Substitutions in an antibody Fv against an NTF2 family protein

A tryptophan on a strand, just beyond a pair of aspartates, marked the site addressed by this antibody Fv. The target was a nuclear transport factor 2 family protein from Aurantimonas sp. CSK15Z-1, possibly a single domain of it. All structures and binding outcomes here were predictions, with no experimental affinity data behind them.

Target sequence: MSDIEFAVRRFVEAFNASDWSGLAGLLAEDVAYDPAGGERLIGRQAVHEHLALQARKGRRTLEDLAVFRTEDAPRAALECTLRLDAAPDGARTRRAAALFFDIDDGWISRITAYERPAG

Starting Fv: VH: QVQLQESGAELVRPGASVKLSCKASGYTFTDYNINWVKQRPGQGLEWIGNIFPGSGDTNYNQKFKDKATLTVDKSSNTAYIQLSSPTSEDSAVYYCTRQNKYENYWGQGTTLTVSA VL: DIQLTQSPALMSASPGEKVTMTCSASSSVNAVYWYQQKPRSSPKPWIYLTSNLQSGVPARFSGSGSGTSYSLTISSMEAEDAATYYCQQANSKPKTFGGGTKLELK

Computed backbone of the complex, before any changes:
Amino acid sequence: MSDIEFAVRRFVEAFNASDWSGLAGLLAEDVAYDPAGGERLIGRQAVHEHLALQARKGRRTLEDLAVFRTEDAPRAALECTLRLDAAPDGARTRRAAALFFDIDDGWISRITAYERPAG
Amino acid sequence: QVQLQESGAELVRPGASVKLSCKASGYTFTDYNINWVKQRPGQGLEWIGNIFPGSGDTNYNQKFKDKATLTVDKSSNTAYIQLSSPTSEDSAVYYCTRQNKYENYWGQGTTLTVSA
Amino acid sequence: DIQLTQSPALMSASPGEKVTMTCSASSSVNAVYWYQQKPRSSPKPWIYLTSNLQSGVPARFSGSGSGTSYSLTISSMEAEDAATYYCQQANSKPKTFGGGTKLELK
């Protein structure tokens, strides 16, 4: 298994376990994160804080996973369904989503997230 | 079984460009960065930069950006470092390495001597 | 750039003594790597991801630390352990090395 596929698998596992400290441990120190909405975040701590803050709005889960990688670059894409179980009443939504990853030396150095807009 | 075989020692005059090589074997060359590291006699270690052979993408330590050029030849599984306008400050052992989060392989080093 | 400061720069130990050397980072890192280097030899990867021994490294070696403070420990010095030890961070670019700790047999 390549560094690229391994890093994406570990990211999904940490994300779905709400293990924000474990997820931060997968990131390069100067990771760039472009969330589906809002401005780019720079740095491991900023991404950690952002994901923890998002978790207070409800549990987010990545499902229906399809992983794509390029042959000649350390990049991968994850096509998935993003499930949100909103707090406190548990209203569930599902949206098509894609995450694009740059992997550098086994560390995640860039994440770009896209979500299909609510209808 | 991963091996990085570096080229032999070089003696050059100041200003004469030099190109050192690192032949990789035992793994898929295009899947892992190759790093270059400099060690001057009796000194510590300096990371020069790396290159991802699959894409040719490079990262340079700013200190070496105008000194070193990293390239690869995918057909021969060989990485290169070219040093421009060498001075005595460039006399050192140059290592190629395959280092990521989990794995770390080093070549034997190439000694470069720049003499007047 | 993340600067790594190793202490002490030079130390000696008698056979059987416990040895501890440190690596201090100017800002937080995820992990450090350690190398052993003997004269006229290339650096040898020794410890990866702070605490994992490379294959063939004697069990008397250990690594620990987090954040900005890391250490390498030899539980009982042996003559063959005399060498220079370097720490490295490889999570942030440029990758950087400490200045080394030279360990001599007393």

Numbering ran sequentially along each chain, not by an antibody scheme. Binder residues carry the prefix VH or VL; unprefixed residues belong to the target. Each design was built on and compared with the incumbent, the best design up to that point.

The first design changed VH Phe52 to Tyr and VL Ala31 to Pro. The phenylalanine, in CDR-H2, had rested against Ala73 and Pro74, while the CDR-L1 alanine had no consistent contact. Predicted affinity improved over the starting Fv, and this design became the incumbent. The tyrosine kept the same packing, and the proline reached Trp107. A rigid ring against the indole plausibly helped, although the two substitutions were not separated.

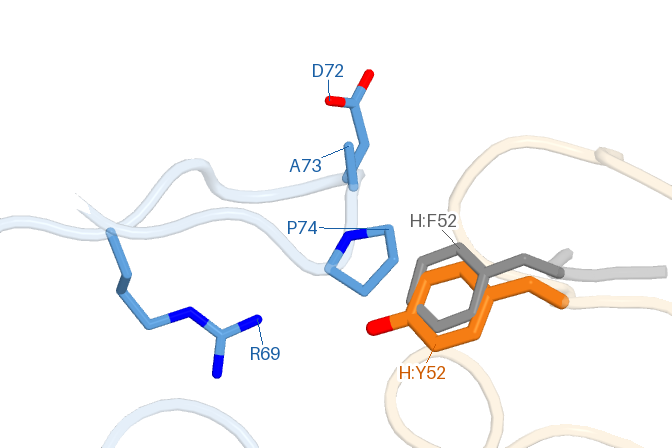
VH Phe52 to Tyr near Arg69, Asp72, Ala73 and Pro74, with the old side chain gray, the new one orange and target residues blue. Here and below, any dashes link polar atoms that lie close in one sampled model; the text follows the consensus of the predictions, so the two can differ.

The second design changed VH Ser55 to Tyr and VH Tyr102 to Pro. The serine had formed a backbone hydrogen bond with Asp72 and touched Ala73; the CDR-H3 tyrosine had lain against Phe6. With this pair, the binder was expected to bind far less avidly. No reliable binding arrangement emerged, so contacts offered no explanation. Either bulk in CDR-H2 or a proline constraining CDR-H3 could have been responsible.

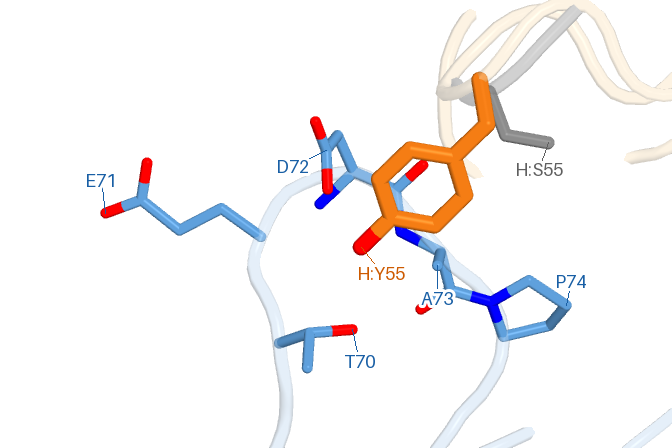
VH Ser55 to Tyr, overlaid on the earlier design's pose, beside target residues Thr70 through Pro74.

The third design changed VH Lys101 to Arg, VH Tyr102 to Glu and VL Asn91 to Ser. The lysine had bonded to the backbones of Gly25 and Asp105 and touched Trp107, and the tyrosine had contacted Phe6. The CDR-L3 asparagine had met Ala28, Trp107 and the Glu29 backbone. With these in place, predicted binding rose, and all three were carried forward. VH Glu102 formed a salt bridge with Arg10, perhaps offsetting the nearby positive charge of VH Arg101, which lay across Leu26, Gly106 and Trp107. VL Ser91 hydrogen-bonded to both the side chain and backbone of Glu29. The gain could not be assigned to any one substitution.

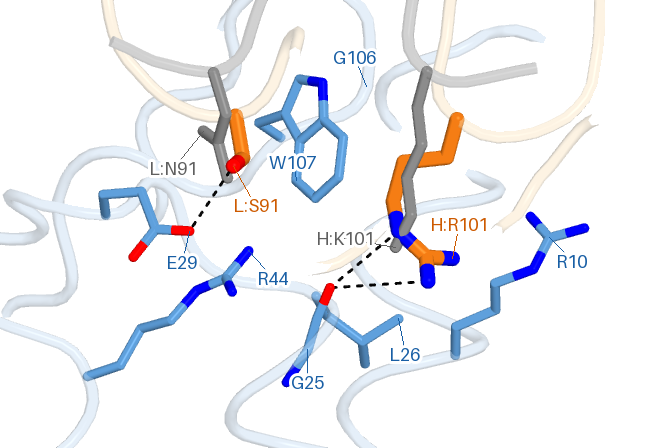
VH Lys101 to Arg and VL Asn91 to Ser among Arg10, Gly25, Leu26, Glu29, Arg44, Gly106 and Trp107.

The fourth design changed VH Asn100, which hydrogen-bonded to Asp3, to His, and VL Ser91, the partner of Glu29, to Tyr. Modelled affinity diminished, and the incumbent stood. The histidine kept the Asp3 bond and also touched Asp105 and Gly106. The tyrosine packed against Ala28, Asp104 and Trp107 but gave up the serine's bonds to Glu29, a possible source of the loss.

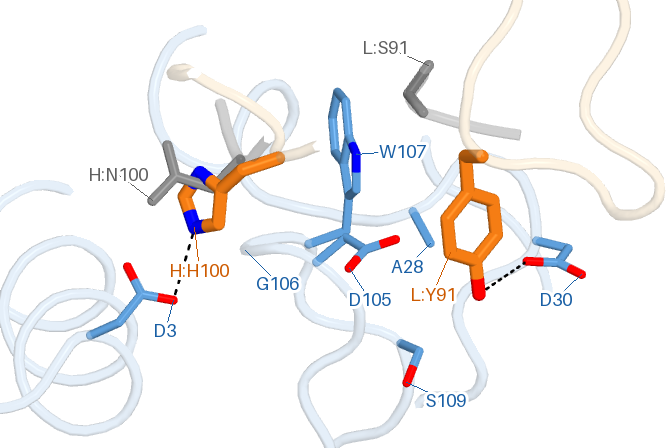
VL Ser91 to Tyr and VH Asn100 to His near Asp3, Ala28, Asp105, Gly106 and Trp107.

The fifth design changed VL Ser28 to Lys, VL Pro31 to Thr and VL Ser91 to Val. These had respectively grazed Glu29, leaned on Trp107 and hydrogen-bonded to Glu29. The model suggested less avid binding, and the set was dropped. The lysine formed no salt bridge, and the threonine still touched Trp107. Valine retained the backbone bond to Glu29 but had no hydroxyl to offer its carboxylate, which may have mattered.

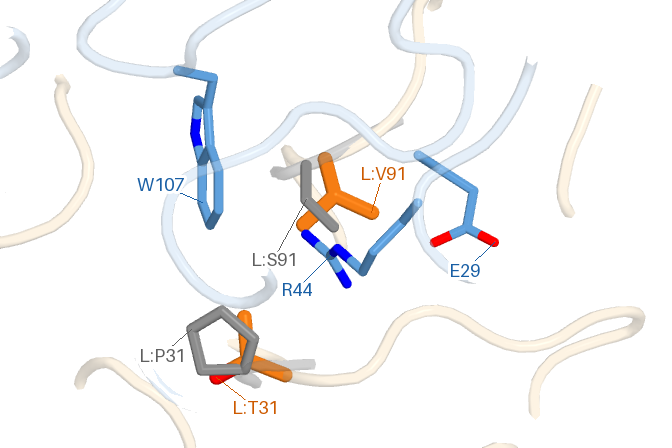
VL Ser91 to Val and VL Pro31 to Thr beside Glu29, Arg44 and Trp107.

The sixth design changed VH Gly54 to Asp, VH Ser55 to Arg and VL Lys95 to His. The glycine had only brushed Asp72, the serine had bonded to its backbone, and the lysine had formed a salt bridge with Asp105. Predicted binding fell sharply, leaving the incumbent in place. No dependable pose was obtained. An acid beside Asp72, crowding of the loop and loss of the lysine's charge were all possible causes.

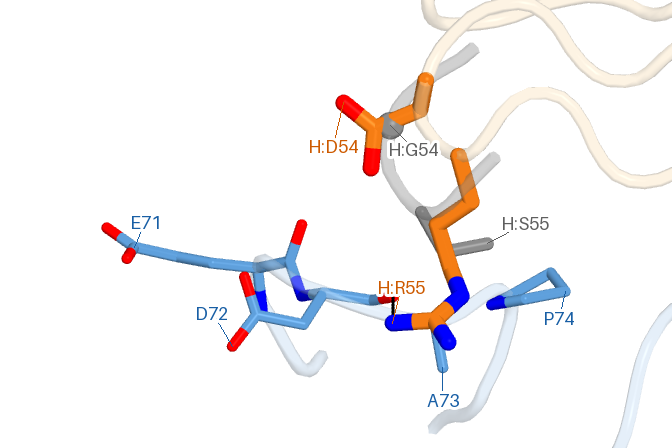
VH Ser55 to Arg and VH Gly54 to Asp beside Glu71, Asp72, Ala73 and Pro74.

The seventh design returned VL Pro31 to Ala and VL Ser91 to Asn, and changed VL Gln54 to Glu. The proline and serine had both touched Trp107, the serine also bonding to Glu29; the glutamine had no regular partner. Computed affinity declined, and the design was set aside. The alanine lost Trp107 and the glutamate contacted nothing steadily. The asparagine bonded to Arg44 and the Leu27 and Glu29 backbones, but not to the Glu29 side chain. Those added bonds apparently did not cover the losses.

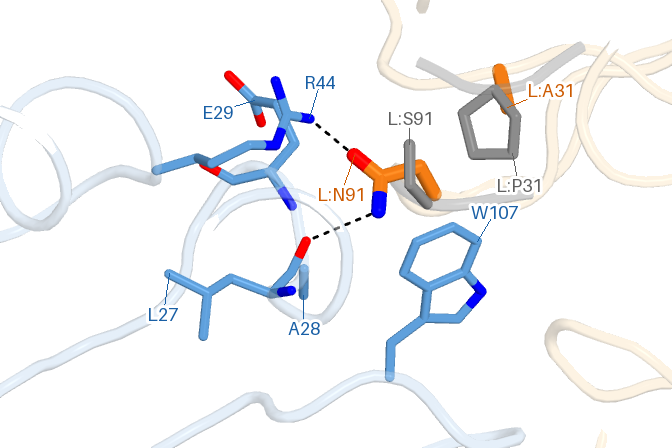
VL Ser91 to Asn and VL Pro31 to Ala near Leu27, Ala28, Glu29, Arg44 and Trp107.

The eighth design changed VH Ser55, backbone partner of Asp72, to Leu, and VH Arg101 to Tyr. The arginine had bonded to the Gly25 backbone and covered Leu26, Gly106 and Trp107. The binder was predicted to bind much less avidly, and neither substitution was kept. The leucine touched Ala73 but lost Asp72, and the tyrosine traded the Gly25 bond for bonds to Arg10 and the Asp105 backbone. VH Asn35 and VH Asn50 lost their bonds to Asp105 and Asp104, respectively. Every larger replacement for VH Ser55 had accompanied a steep predicted loss, suggesting a need for a small residue, although none was tested alone.

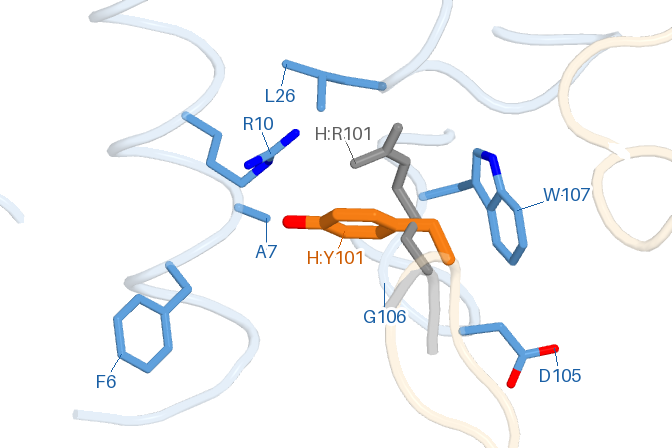
VH Arg101 to Tyr among Phe6, Arg10, Leu26, Asp105, Gly106 and Trp107.

The ninth design changed VH Asp31 to Tyr, VH Tyr32 to Thr and VL Ser92 to Asn. In CDR-H1, the aspartate had paired with Arg69 and touched Ser2, while the tyrosine had bonded to the Met1 backbone and lain over Ser2 and Asp3. The serine had touched Glu29. Modelled binding fell, and the incumbent remained. VH Tyr31 contacted Met1, Ser2 and the Asp3 backbone, the threonine reached only Asp3, and the asparagine kept Glu29. Losing the Arg69 salt bridge probably contributed.

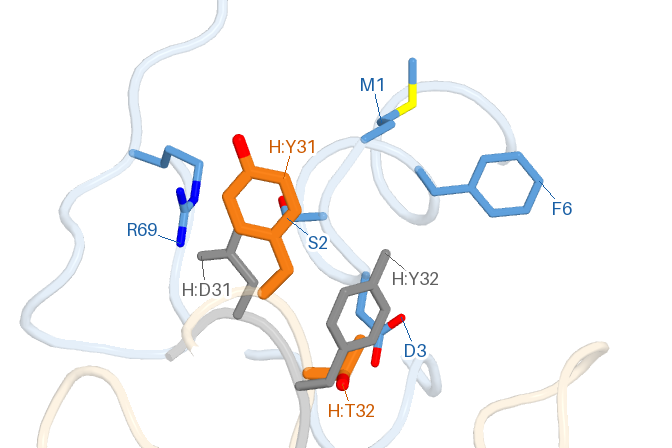
VH Asp31 to Tyr and VH Tyr32 to Thr near Met1, Ser2, Asp3, Phe6 and Arg69.

The tenth design changed only VH Tyr32, which spanned Met1, Ser2 and Asp3, to Glu. Predicted affinity diminished greatly, and the substitution was discarded. The glutamate lost Met1 and Ser2 and placed its negative charge beside Asp3, making repulsion a likely cause.

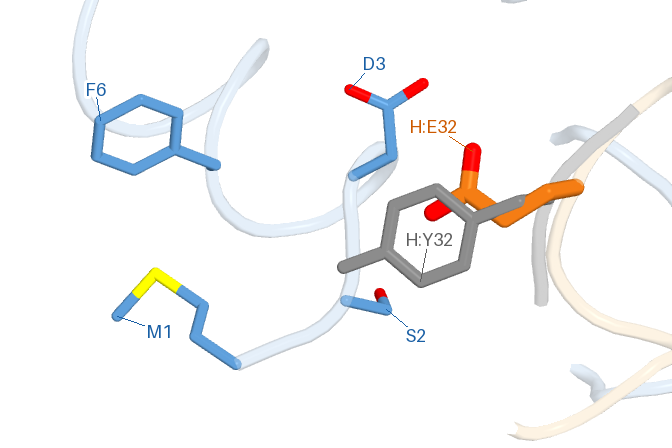
VH Tyr32 to Glu beside Met1, Ser2, Asp3 and Phe6.

The eleventh design returned VH Tyr52 to Phe and changed VL Asn30 to Gln. The tyrosine had by then packed against Ile4, Ala73 and Pro74 and hydrogen-bonded to Arg69; the asparagine had made backbone bonds with Glu29 and Arg44. The binder was expected to bind about as before, so the incumbent was retained. Of these contacts only the Arg69 bond disappeared, suggesting that the aromatic ring mattered more than its hydroxyl.

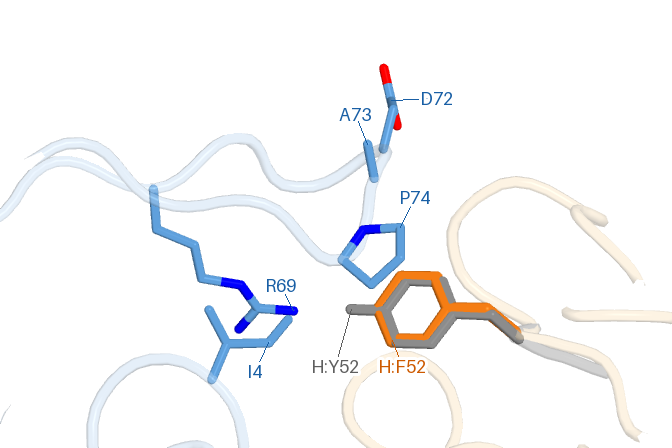
VH Tyr52 to Phe among Ile4, Arg69, Asp72, Ala73 and Pro74.

The twelfth design changed only VL Ser91, bonded to Glu29 and resting on Trp107, to Phe. With phenylalanine in place, predicted binding fell steeply, and it was not adopted. The ring contacted Ala28, Glu29, Arg44 and Trp107 but made no hydrogen bonds, and VH Asn59 lost its bond to Asp104. Together with the Tyr, Val and Asn variants, this suggested that a small hydroxyl side chain suited the position better than extra packing.

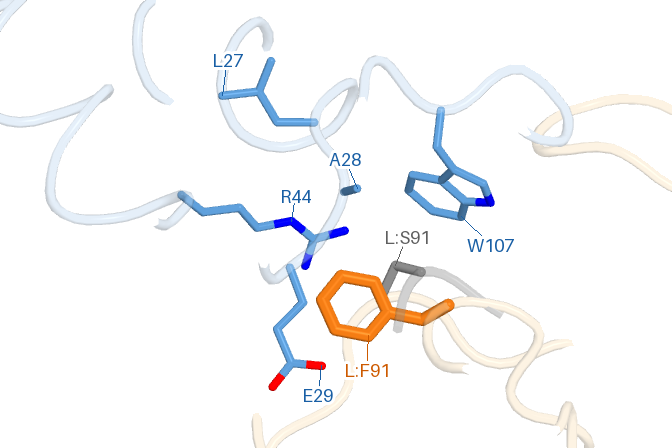
VL Ser91 to Phe near Leu27, Ala28, Glu29, Arg44 and Trp107.

The thirteenth design changed only VH Tyr32, still in contact with Met1, Ser2 and Asp3, to His. Computed affinity improved, and this design became the incumbent. The histidine relinquished Met1 and Ser2 but hydrogen-bonded to Asp3, while VH Thr30 and VH Tyr52 gained contacts with Glu71. Donating a bond to the Asp3 carboxylate, which neither threonine nor glutamate had done, was the likely advantage.

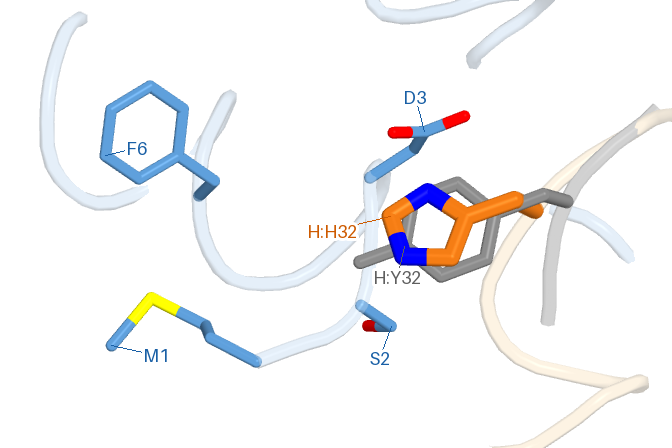
VH Tyr32 to His beside Met1, Ser2, Asp3 and Phe6.

The fourteenth design changed VL Ala90, at the fringe of Trp107, to Val. The model pointed to less avid binding, and the alanine was kept. Valine packed against the indole, but neighboring VL Ser91 and VL Asn30 each lost a hydrogen bond to Glu29. The added bulk may have nudged these loops out of position.

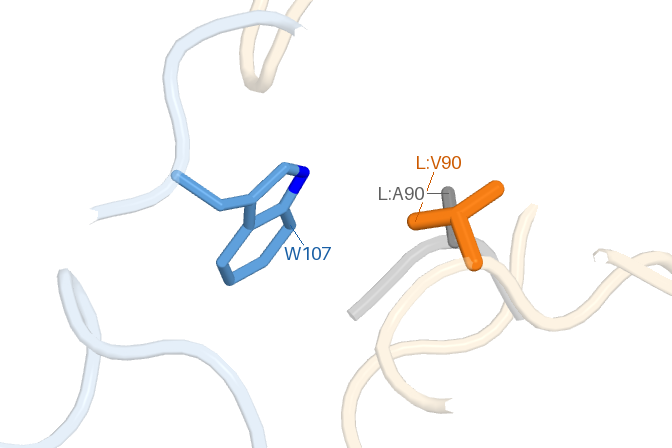
VL Ala90 to Val next to Trp107.

The thirteenth design was the best overall, with a confidently modelled interface and far better predicted binding than the starting Fv. It carried VH Tyr32 to His, VH Phe52 to Tyr, VH Lys101 to Arg, VH Tyr102 to Glu, VL Ala31 to Pro and VL Asn91 to Ser.

Final Fv: VH: QVQLQESGAELVRPGASVKLSCKASGYTFTDHNINWVKQRPGQGLEWIGNIYPGSGDTNYNQKFKDKATLTVDKSSNTAYIQLSSPTSEDSAVYYCTRQNREENYWGQGTTLTVSA VL: DIQLTQSPALMSASPGEKVTMTCSASSSVNPVYWYQQKPRSSPKPWIYLTSNLQSGVPARFSGSGSGTSYSLTISSMEAEDAATYYCQQASSKPKTFGGGTKLELK

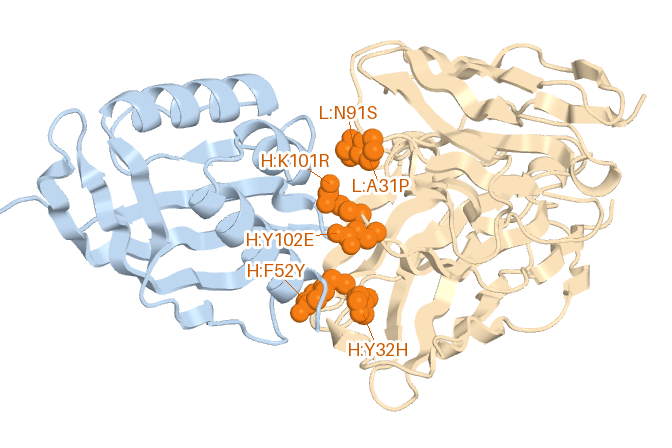
The whole final complex, with the target pale blue, the binder pale orange and side chains differing from the start as orange spheres.

The predictions favored hydrogen-bond donors and complementary charges facing this largely acidic site. Single substitutions gave the firmest support, for histidine at VH 32 against Asp3 and serine at VL 91 against Glu29. Combined substitutions favored arginine at VH 101 and proline at VL 31 around Trp107, glutamate at VH 102 opposite Arg10, and aspartate at VH 31 opposite Arg69. Either aromatic ring tested at VH 52 served against Ala73 and Pro74. Asp104 and Asp105 were held by VH Asn33, VH Asn35, VH Asn50, VH Asn59, VL Lys93 and VL Lys95, none of which was tested alone. The predictions argued against an acid at VH 32, added bulk at VL 90 or VL 91 and, less certainly, large residues at VH 55. Extra packing on Trp107 was not favored when it cost hydrogen bonds to Glu29.